Designing a minibinder against ribosomal RNA large subunit methyltransferase H

This site on ribosomal RNA large subunit methyltransferase H, from a Rhodobiaceae bacterium, mixes oily and charged surfaces. Methionines, leucines and aromatic rings lie close to acidic and basic side chains, so a binder must cover nonpolar groups without leaving polar ones cut off from both water and partners.

The target sequence is: MLITIVYIGSPNNSLRDISKEYEKRINQIGKSIGLKNISYKSIKHSNKKNAIEKKEEETNKLIDEIKGQTLNILLDRAGTKLDSFEFSKLIFTQTGNNENIKFFIGGSEGIDQNYFNDFDKIISFGDLTWPHKMFKMMLLEQIYRSITIINKHPYHK

The starting binder, 65 residues long, is: MTYLELIKKLLKDTPENPSDPSDEDAEKIADKLEKVFPELFKELKTKEERIAAARFFFRIYKDLQ

The two are predicted to dock like this:
């Protein structure tokens, strides 16, 4: 199983060393669940001044990354809130099917909701307003926690 | 010194607790973390947001020991 995180943003920020440590640990503990690798695709923010055009350009660039046979999961405030156990079941199901996962993170404006149906699932990290650059690290923390849950409580289904 | 090393140094004396920190303890953690991430904490406009961020970074500290 491969996990890819496709995101609007810079790969270089003050949180980079924390994100790299999570990546290292995910790759170490994820071997037990058949995780081969976690990888990233960073996409620059649109330079359009109009918010609608910026959102459209960023949405189209994310949609262009929907390639191959993957479970495509969008992170968006309009999505379903999952607790850590529910998130761990999502990850575990894909390991059993030997299917790859792509997570998508839009820009500060979110994505064009007309494209929500291009994603298999849409999930939310809750209603609080977070600085945009935190979302990748929040996703990595949740992936790490999900693997620790799976390793402690193997699902026999 | 990396940001992860700064977080570890700042939070090393926080007692291990199976529960999340109290709101009072989370605010003290937020005050420490603001010195490390001033631009990030500028974007946190409410007490609730500051507490949530502090609890999140405390989880990171516990995860990445």
């Amino acid at each position: 199983m491969l996990i890819t995180i496709v995101y609007i943003g810079s790969p270089n920020n003050s949180l980079r060393d924390i994100s790299k440590e999570y990546e290292k640990r995910i790759n170490q503990i994820g071997k037990s669940i058949g995780l081969k690798n976690i990888s990233y695709k960073s996409i620059k923010h649109s330079n359009k001044k109009n918010a609608i055009e910026k959102k459209e350009e960023e949405t189209n660039k994310l949609i262009d990354e929907i390639k191959g046979q993957t479970l495509n999961i969008l992170l968006d405030r309009a999505g379903t809130k999952l607790d850590s156990f529910e998130f761990s079941k999502l990850i575990f199901t894909q390991t059993g099917n030997n299917e790859n996962i792509k997570f998508f993170i839009g820009g500060s404006e979110g994505i064009d909701q007309n494209y929500f149906n291009d994603f298999d699932k849409i999930i939310s990290f809750g209603d609080l307003t977070w600085p945009h650059k935190m979302f990748k690290m929040m996703l990595l923390e949740q992936i790490y926690r999900s693997i620790t849950i799976i390793n402690k409580h193997p699902y026999h289904k | 010194m990396t940001y992860l090393e700064l977080i570890k140094k700042l939070l090393k004396d926080t007692p291990e607790n199976p529960s999340d920190p109290s709101d009072e303890d989370a605010e003290k953690i937020a005050d420490k973390l603001e010195k490390v991430f001033p631009e990030l904490f500028k974007e946190l406009k409410t007490k609730e947001e500051r507490i949530a961020a502090a609890r999140f970074f405390f989880r990171i500290y516990k995860d990445l020991q």

Every structure and outcome here is computed, and no binding was measured. Each variant is made from the running best, initially the starting binder. Mutated residues always belong to the binder, and the residues they contact belong to the target.

Is it true that Y3→I, L40→F, L44→V and A52→L would leave binding unaffected, given that Y3 touches target S14 and D17, L40 meets P131, K133 and M134, L44 meets P131, and A52 meets W130? No, predicted binding drops sharply. F40 adds L15 and L52 adds L128, but binder T2 and L4 lose their hydrogen bonds to D17. Extra bulk may shift the binder, though no single mutation can be blamed.

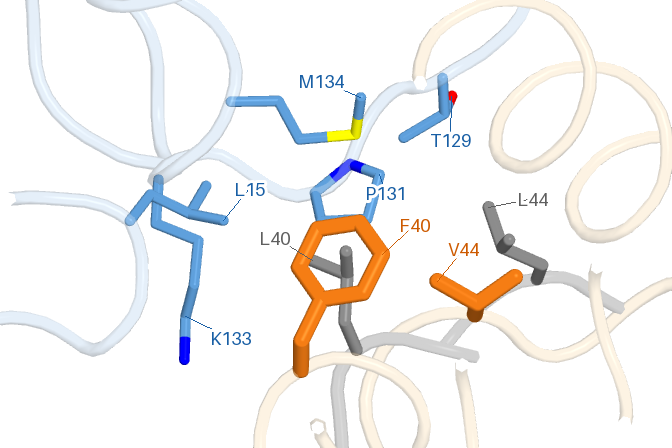
L40→F and L44→V, with old side chains in gray, new ones in orange, and target residues including L15, P131 and M134 in blue. Only one of the repeated predictions is pictured each time, with dashes for its possible hydrogen bonds; the text counts only contacts that most of the models share.

Does R59→K reduce binding, when the arginine forms a salt bridge with target E141 close to the like-charged R145? No, predicted binding holds, and the running best stays. The lysine lies against both residues without the bridge in this model. Keeping a long, positive side chain may be enough.

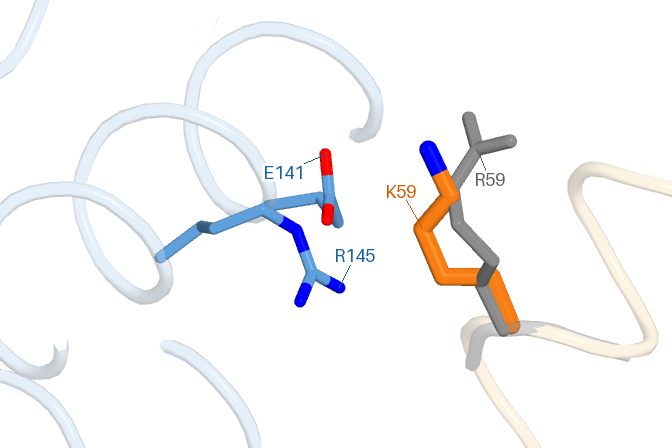
R59→K beside target E141 and R145.

Should the variant with L4→N, A52→G, D63→E and L64→F bind worse than the running best? L4 touches target D17, I18 and E21, and A52 touches W130. D63 bonds with Y22, R25 and R145, while L64 rests on E21, Y22 and R25. Yes, it is predicted to bind far worse. It cannot be placed reliably on the target, so its contacts offer no explanation.

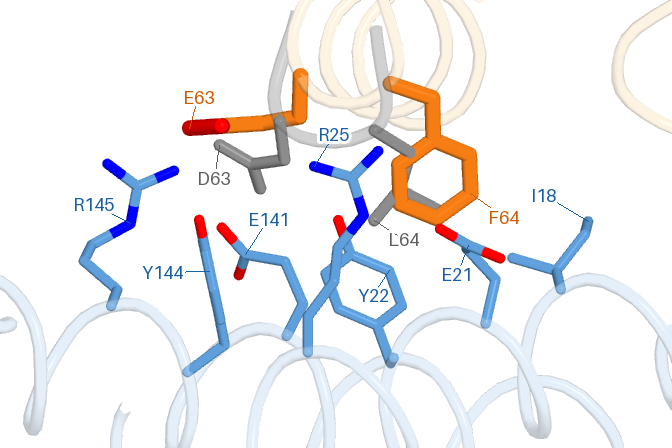
D63→E and L64→F near target E21, Y22, R25 and R145.

Would L4→I, L40→Q, E43→T and L64→A leave binding unaffected? L4 and L64 both lie against target E21, while L40 and E43 share P131. No, predicted binding falls steeply, and no dependable arrangement emerges. Making position 40 polar and shortening position 64 may remove useful nonpolar surface, but their effects cannot be separated from the others.

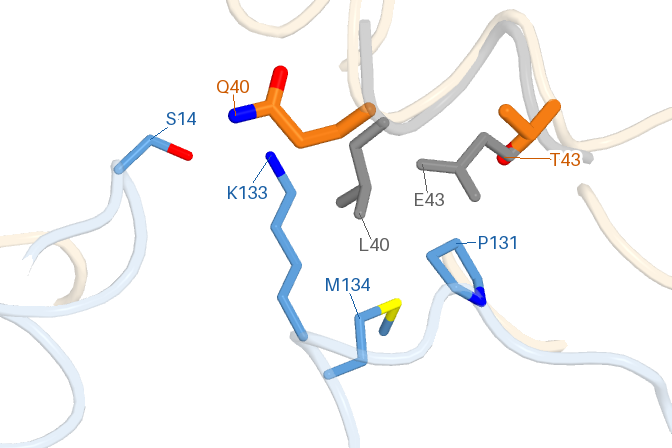
L40→Q and E43→T, laid onto the earlier design's pose, near target P131, K133 and M134.

Do L4→F, F37→R, A52→D and F56→L reduce binding? L4 lies on target I18 and E21, F37 on S14 and L15, A52 on W130, and F56 across M134, M137, M138 and E141. Yes, predicted binding is greatly reduced, and the binder's placement is uncertain. New charges facing largely nonpolar surfaces could contribute, as could losing the ring over the methionines.

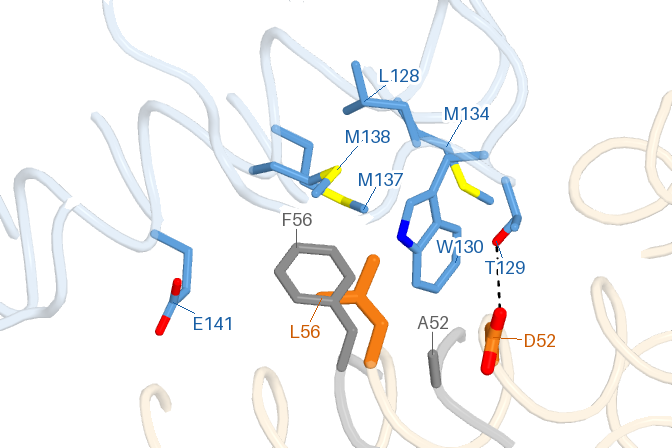
F56→L and A52→D near target W130, M134, M137 and M138.

Should the D63→M variant bind worse than the running best? The aspartate hydrogen-bonds to target Y22, forms a salt bridge with R145 and touches Y144, with the like-charged E141 nearby. Yes, it is expected to bind worse. Methionine lies against E21, Y22, R25 and Y144 but loses those side-chain bonds, and binder T2 and Y3 lose their hydrogen bonds to D17. Packing alone apparently cannot replace a polar group here.

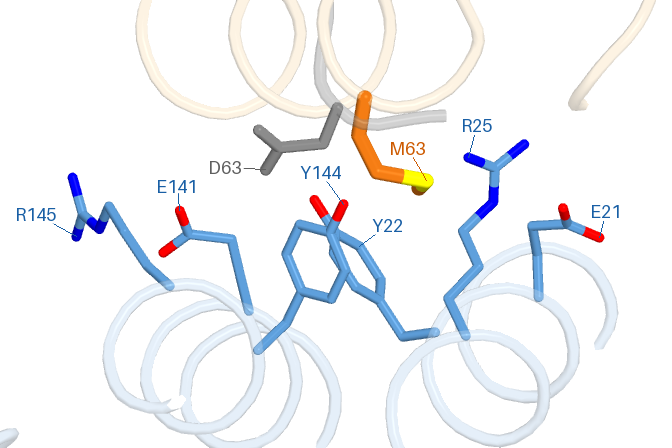
D63→M among target Y22, E141, Y144 and R145.

Is it true that Y3→T, F37→S, E48→W and A52→T would make no difference? Y3 contacts target S14 and D17, F37 covers S14 and L15, E48 meets L128, and A52 meets W130. No, predicted binding drops. T3 gains a hydrogen bond to the S14 backbone and W48 stays on L128, but S37 makes no lasting contact and binder L40 leaves P131 and M134. The lost packing may outweigh the gains.

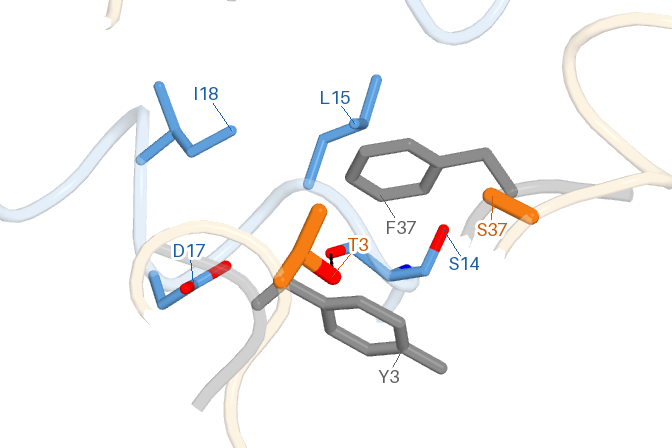
Y3→T and F37→S beside target S14, L15, D17 and I18.

Do A53→G, F56→W, F57→I and L64→G weaken binding? A53 grazes target W130, F56 covers the methionines, F57 meets L15 and M137, and L64 rests on E21, Y22 and R25. Yes, the predicted loss is large, with no trustworthy bound structure. Glycines may loosen the binder's fourth helix, which carries all these positions, and the reshaped side chains may fit poorly.

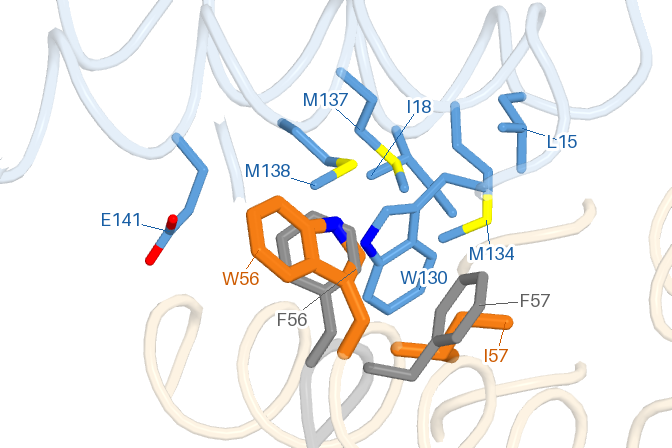
F56→W and F57→I near target L15, M134, M137 and M138.

Should the A53→V variant, which enlarges an alanine that only just reaches target W130, bind worse than the running best? No, predicted binding is about the same, and the variant is not kept. Valine contacts W130 and M134, and binder F56 also reaches W130. There seems to be room for it, but extra contact need not bring a benefit.

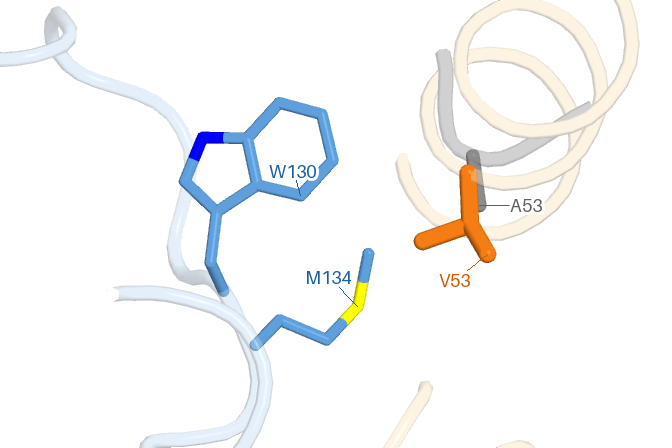
A53→V beside target W130 and M134.

Would Y3→K leave binding unaffected, given that the tyrosine rests on target S14 and its backbone hydrogen-bonds to D17? No, predicted binding rises, and this variant becomes the running best. Lysine keeps the backbone bond and lies against D17. A positive charge near that acid may help, although no salt bridge appears in the model.

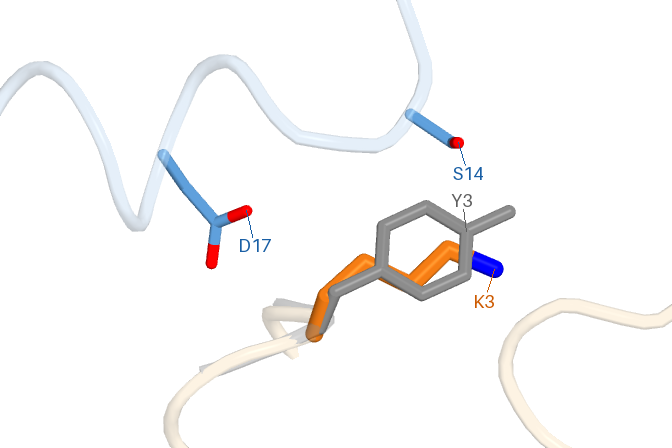
Y3→K beside target S14 and D17.

Does L40→I reduce binding, when the leucine sits against target P131, K133 and M134? No, predicted binding holds, and the running best keeps its leucine. Isoleucine trades P131 for L15, while binder E39 gains a hydrogen bond to S14 and binder F57 reaches M134. These similarly sized side chains seem to serve about equally well.

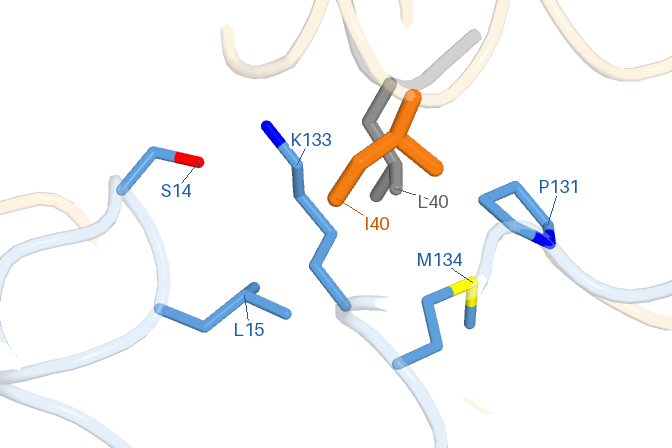
L40→I among target L15, P131, K133 and M134.

Should the I7→L variant bind worse than the running best, given that I7, in the first helix, only brushes target I18? No, it is expected to bind about the same and is not carried forward. Leucine remains just as marginal. Binder F37 gains contact with I18 as binder I60 loses it, perhaps an even exchange.

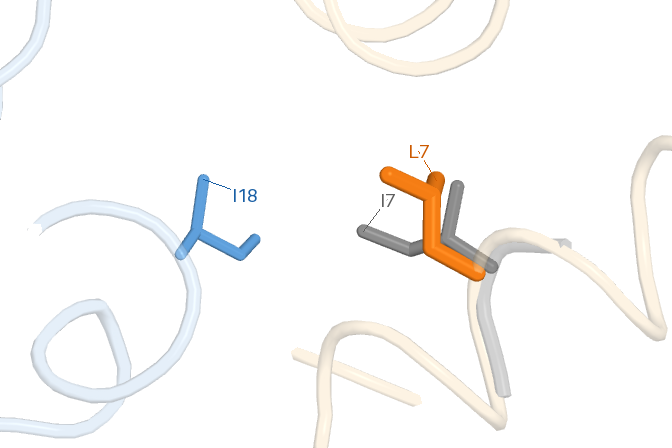
I7→L near target I18.

Is it true that L40→I, E49→L, A53→V and D63→Q would leave binding unchanged? L40 meets target P131, K133 and M134, E49 and A53 skim T129 and W130 respectively, and D63 bonds with Y22 and R145 close to E141. No, predicted binding rises, and all four mutations join K3 in the new running best.

I40 reaches L15, L49 settles on T129 and W130, and V53 meets W130 and M134. Q63 gives up the salt bridge but keeps the Y22 hydrogen bond and adds one to E141. Relief of charge repulsion and better coverage of W130 are plausible reasons. Since L40→I and A53→V each changed little alone, the gain may come from the other mutations or from the combination.

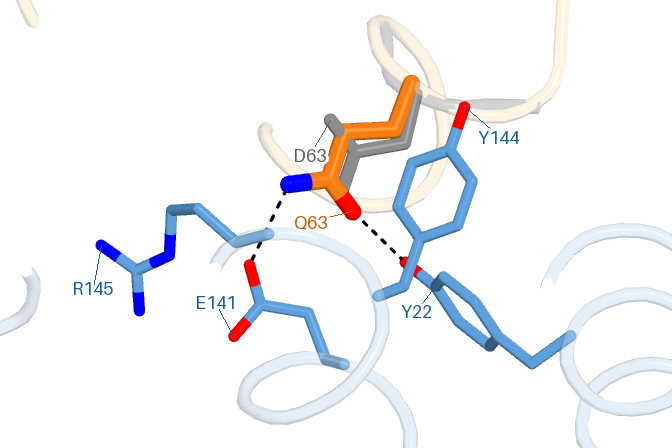
D63→Q among target Y22, E141, Y144 and R145.

Do K3→R, E48→Q, A52→P and F57→W reduce binding? In the running best, K3 contacts target S14 and D17, E48 meets L128, A52 meets W130, and F57 spans L15, M134 and M137. Yes, predicted binding is much weaker. R3 keeps the lysine's contacts, but Q48 leaves L128, W57 trades M134 for I18, and binder F56 loses W130. Proline lacks a backbone hydrogen-bond donor and may distort the fourth helix, though its effect is not isolated.

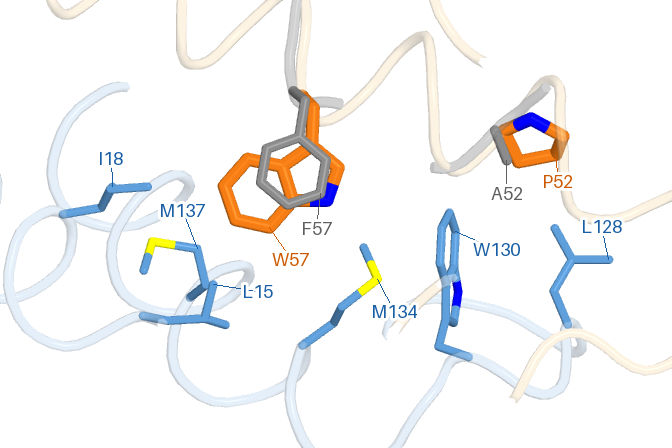
F57→W and A52→P near target L15, I18, W130 and M137.

Should the S22→T variant, altered at a binder loop position with no persistent target contact, bind worse than the running best? No, the prediction is about the same, and serine stays. Threonine also makes no lasting contact, which probably explains the indifference.

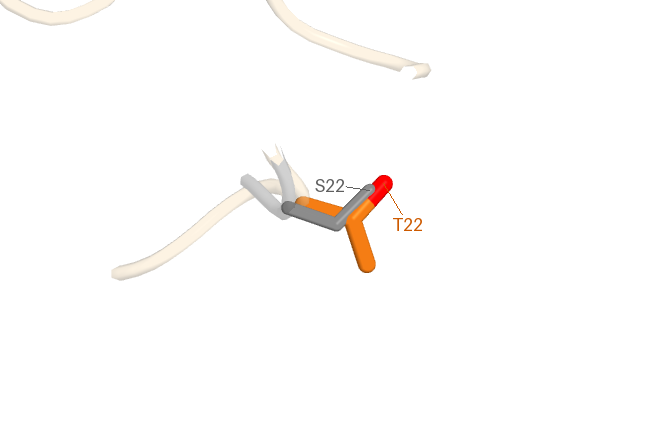
S22→T, with no target residue close enough to be drawn.

Would I7→L, L49→K, R59→K and L64→V leave binding unaffected? I7 brushes target I18, L49 covers T129 and W130, R59 pairs with E141, and L64 rests on E21, Y22 and R25. No, predicted binding drops. K59 keeps the salt bridge and V64 keeps its partners, but K49 leaves W130 and binder Q65 loses its backbone hydrogen bond to R25. Because I7→L and R59→K were each tolerated earlier, positions 49 and 64 are the likelier causes.

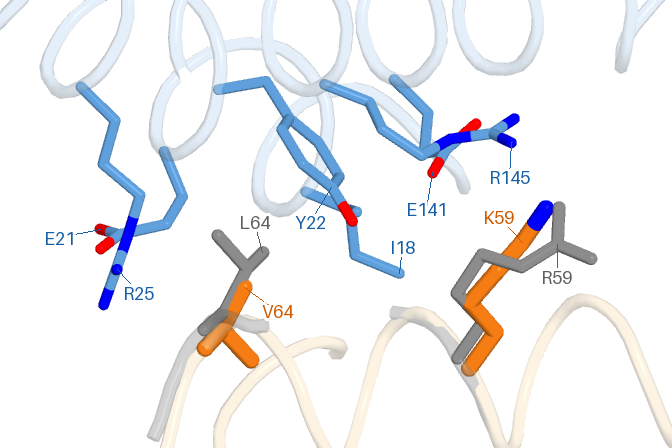
L64→V and R59→K near target E21, Y22, R25 and E141.

Does I60→V reduce binding, when the isoleucine reaches target I18, Y22 and M137? No, predicted binding holds, and the running best is unchanged. The shorter valine retains only Y22, suggesting that the other contacts at this position add little.

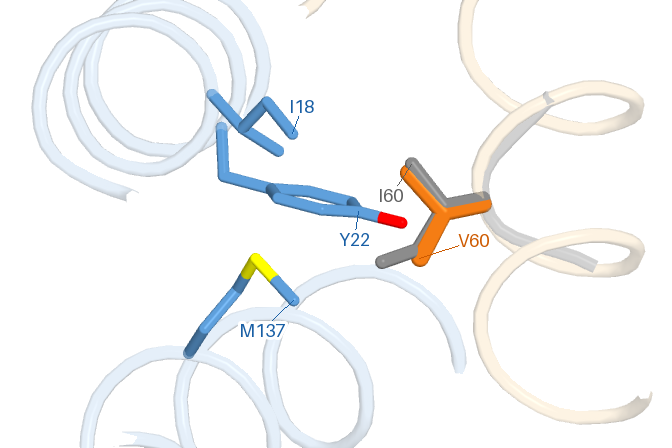
I60→V beside target I18, Y22 and M137.

Should the variant with K3→R, F37→V, Q63→Y and L64→E bind worse than the running best? K3 touches target S14 and D17, F37 covers S14 and L15, Q63 hydrogen-bonds to Y22 and E141, and L64 lies on E21, Y22 and R25. Yes, it is predicted to bind far worse. R3 forms a salt bridge with D17 and E64 with R25, yet V37 scarcely reaches L15, Y63 loses the glutamine's hydrogen bonds, and E64 leaves E21 and Y22. New charge pairs apparently cannot make up for the lost fit.

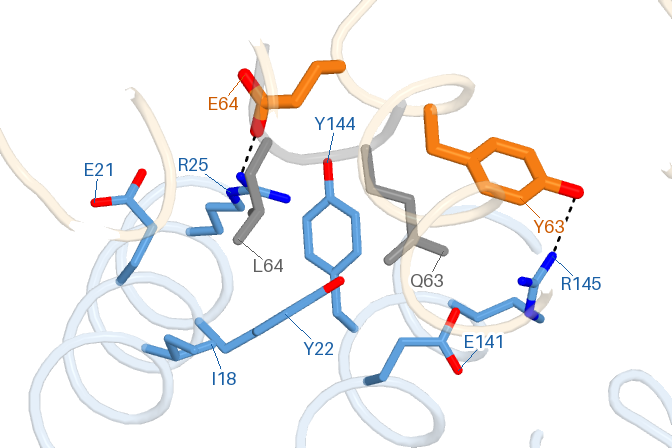
Q63→Y and L64→E near target Y22, R25, E141 and R145.

The best design overall carries Y3→K, L40→I, E49→L, A53→V and D63→Q. It is predicted to bind better than the starting binder, and its interface is modelled with confidence.

Its sequence is: MTKLELIKKLLKDTPENPSDPSDEDAEKIADKLEKVFPEIFKELKTKELRIAVARFFFRIYKQLQ

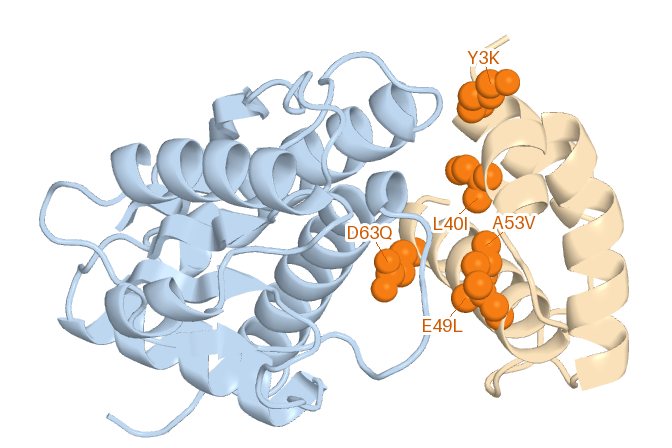
The whole final complex, with the target in pale blue, the binder in pale orange, and side chains that differ from the start as orange spheres.

The predictions favor a nonpolar binding face built largely on the binder's fourth helix. Binder F56 and F57 cover the target's methionines, L49, A52 and V53 gather around W130, and L64 lies against E21, Y22 and R25. Elsewhere, binder L4 covers I18, while F37 and I40 cover L15. Many of these positions changed only in groups, so their individual importance is inferred. Single mutations show tolerance for leucine or isoleucine at 40, alanine or valine at 53, arginine or lysine at 59, and isoleucine or valine at 60.

At the polar edges, the predictions favor lysine over tyrosine at binder position 3, with the start of the chain hydrogen-bonded to target D17. At 63 they favor a side chain that can hydrogen-bond to target Y22, and glutamine there also engages E141. They disfavor methionine at 63, along with combinations that put glycine or proline in the fourth helix, replace the phenylalanines at 37, 56 or 57, or give up the leucines at 49 or 64, even when new salt bridges appear.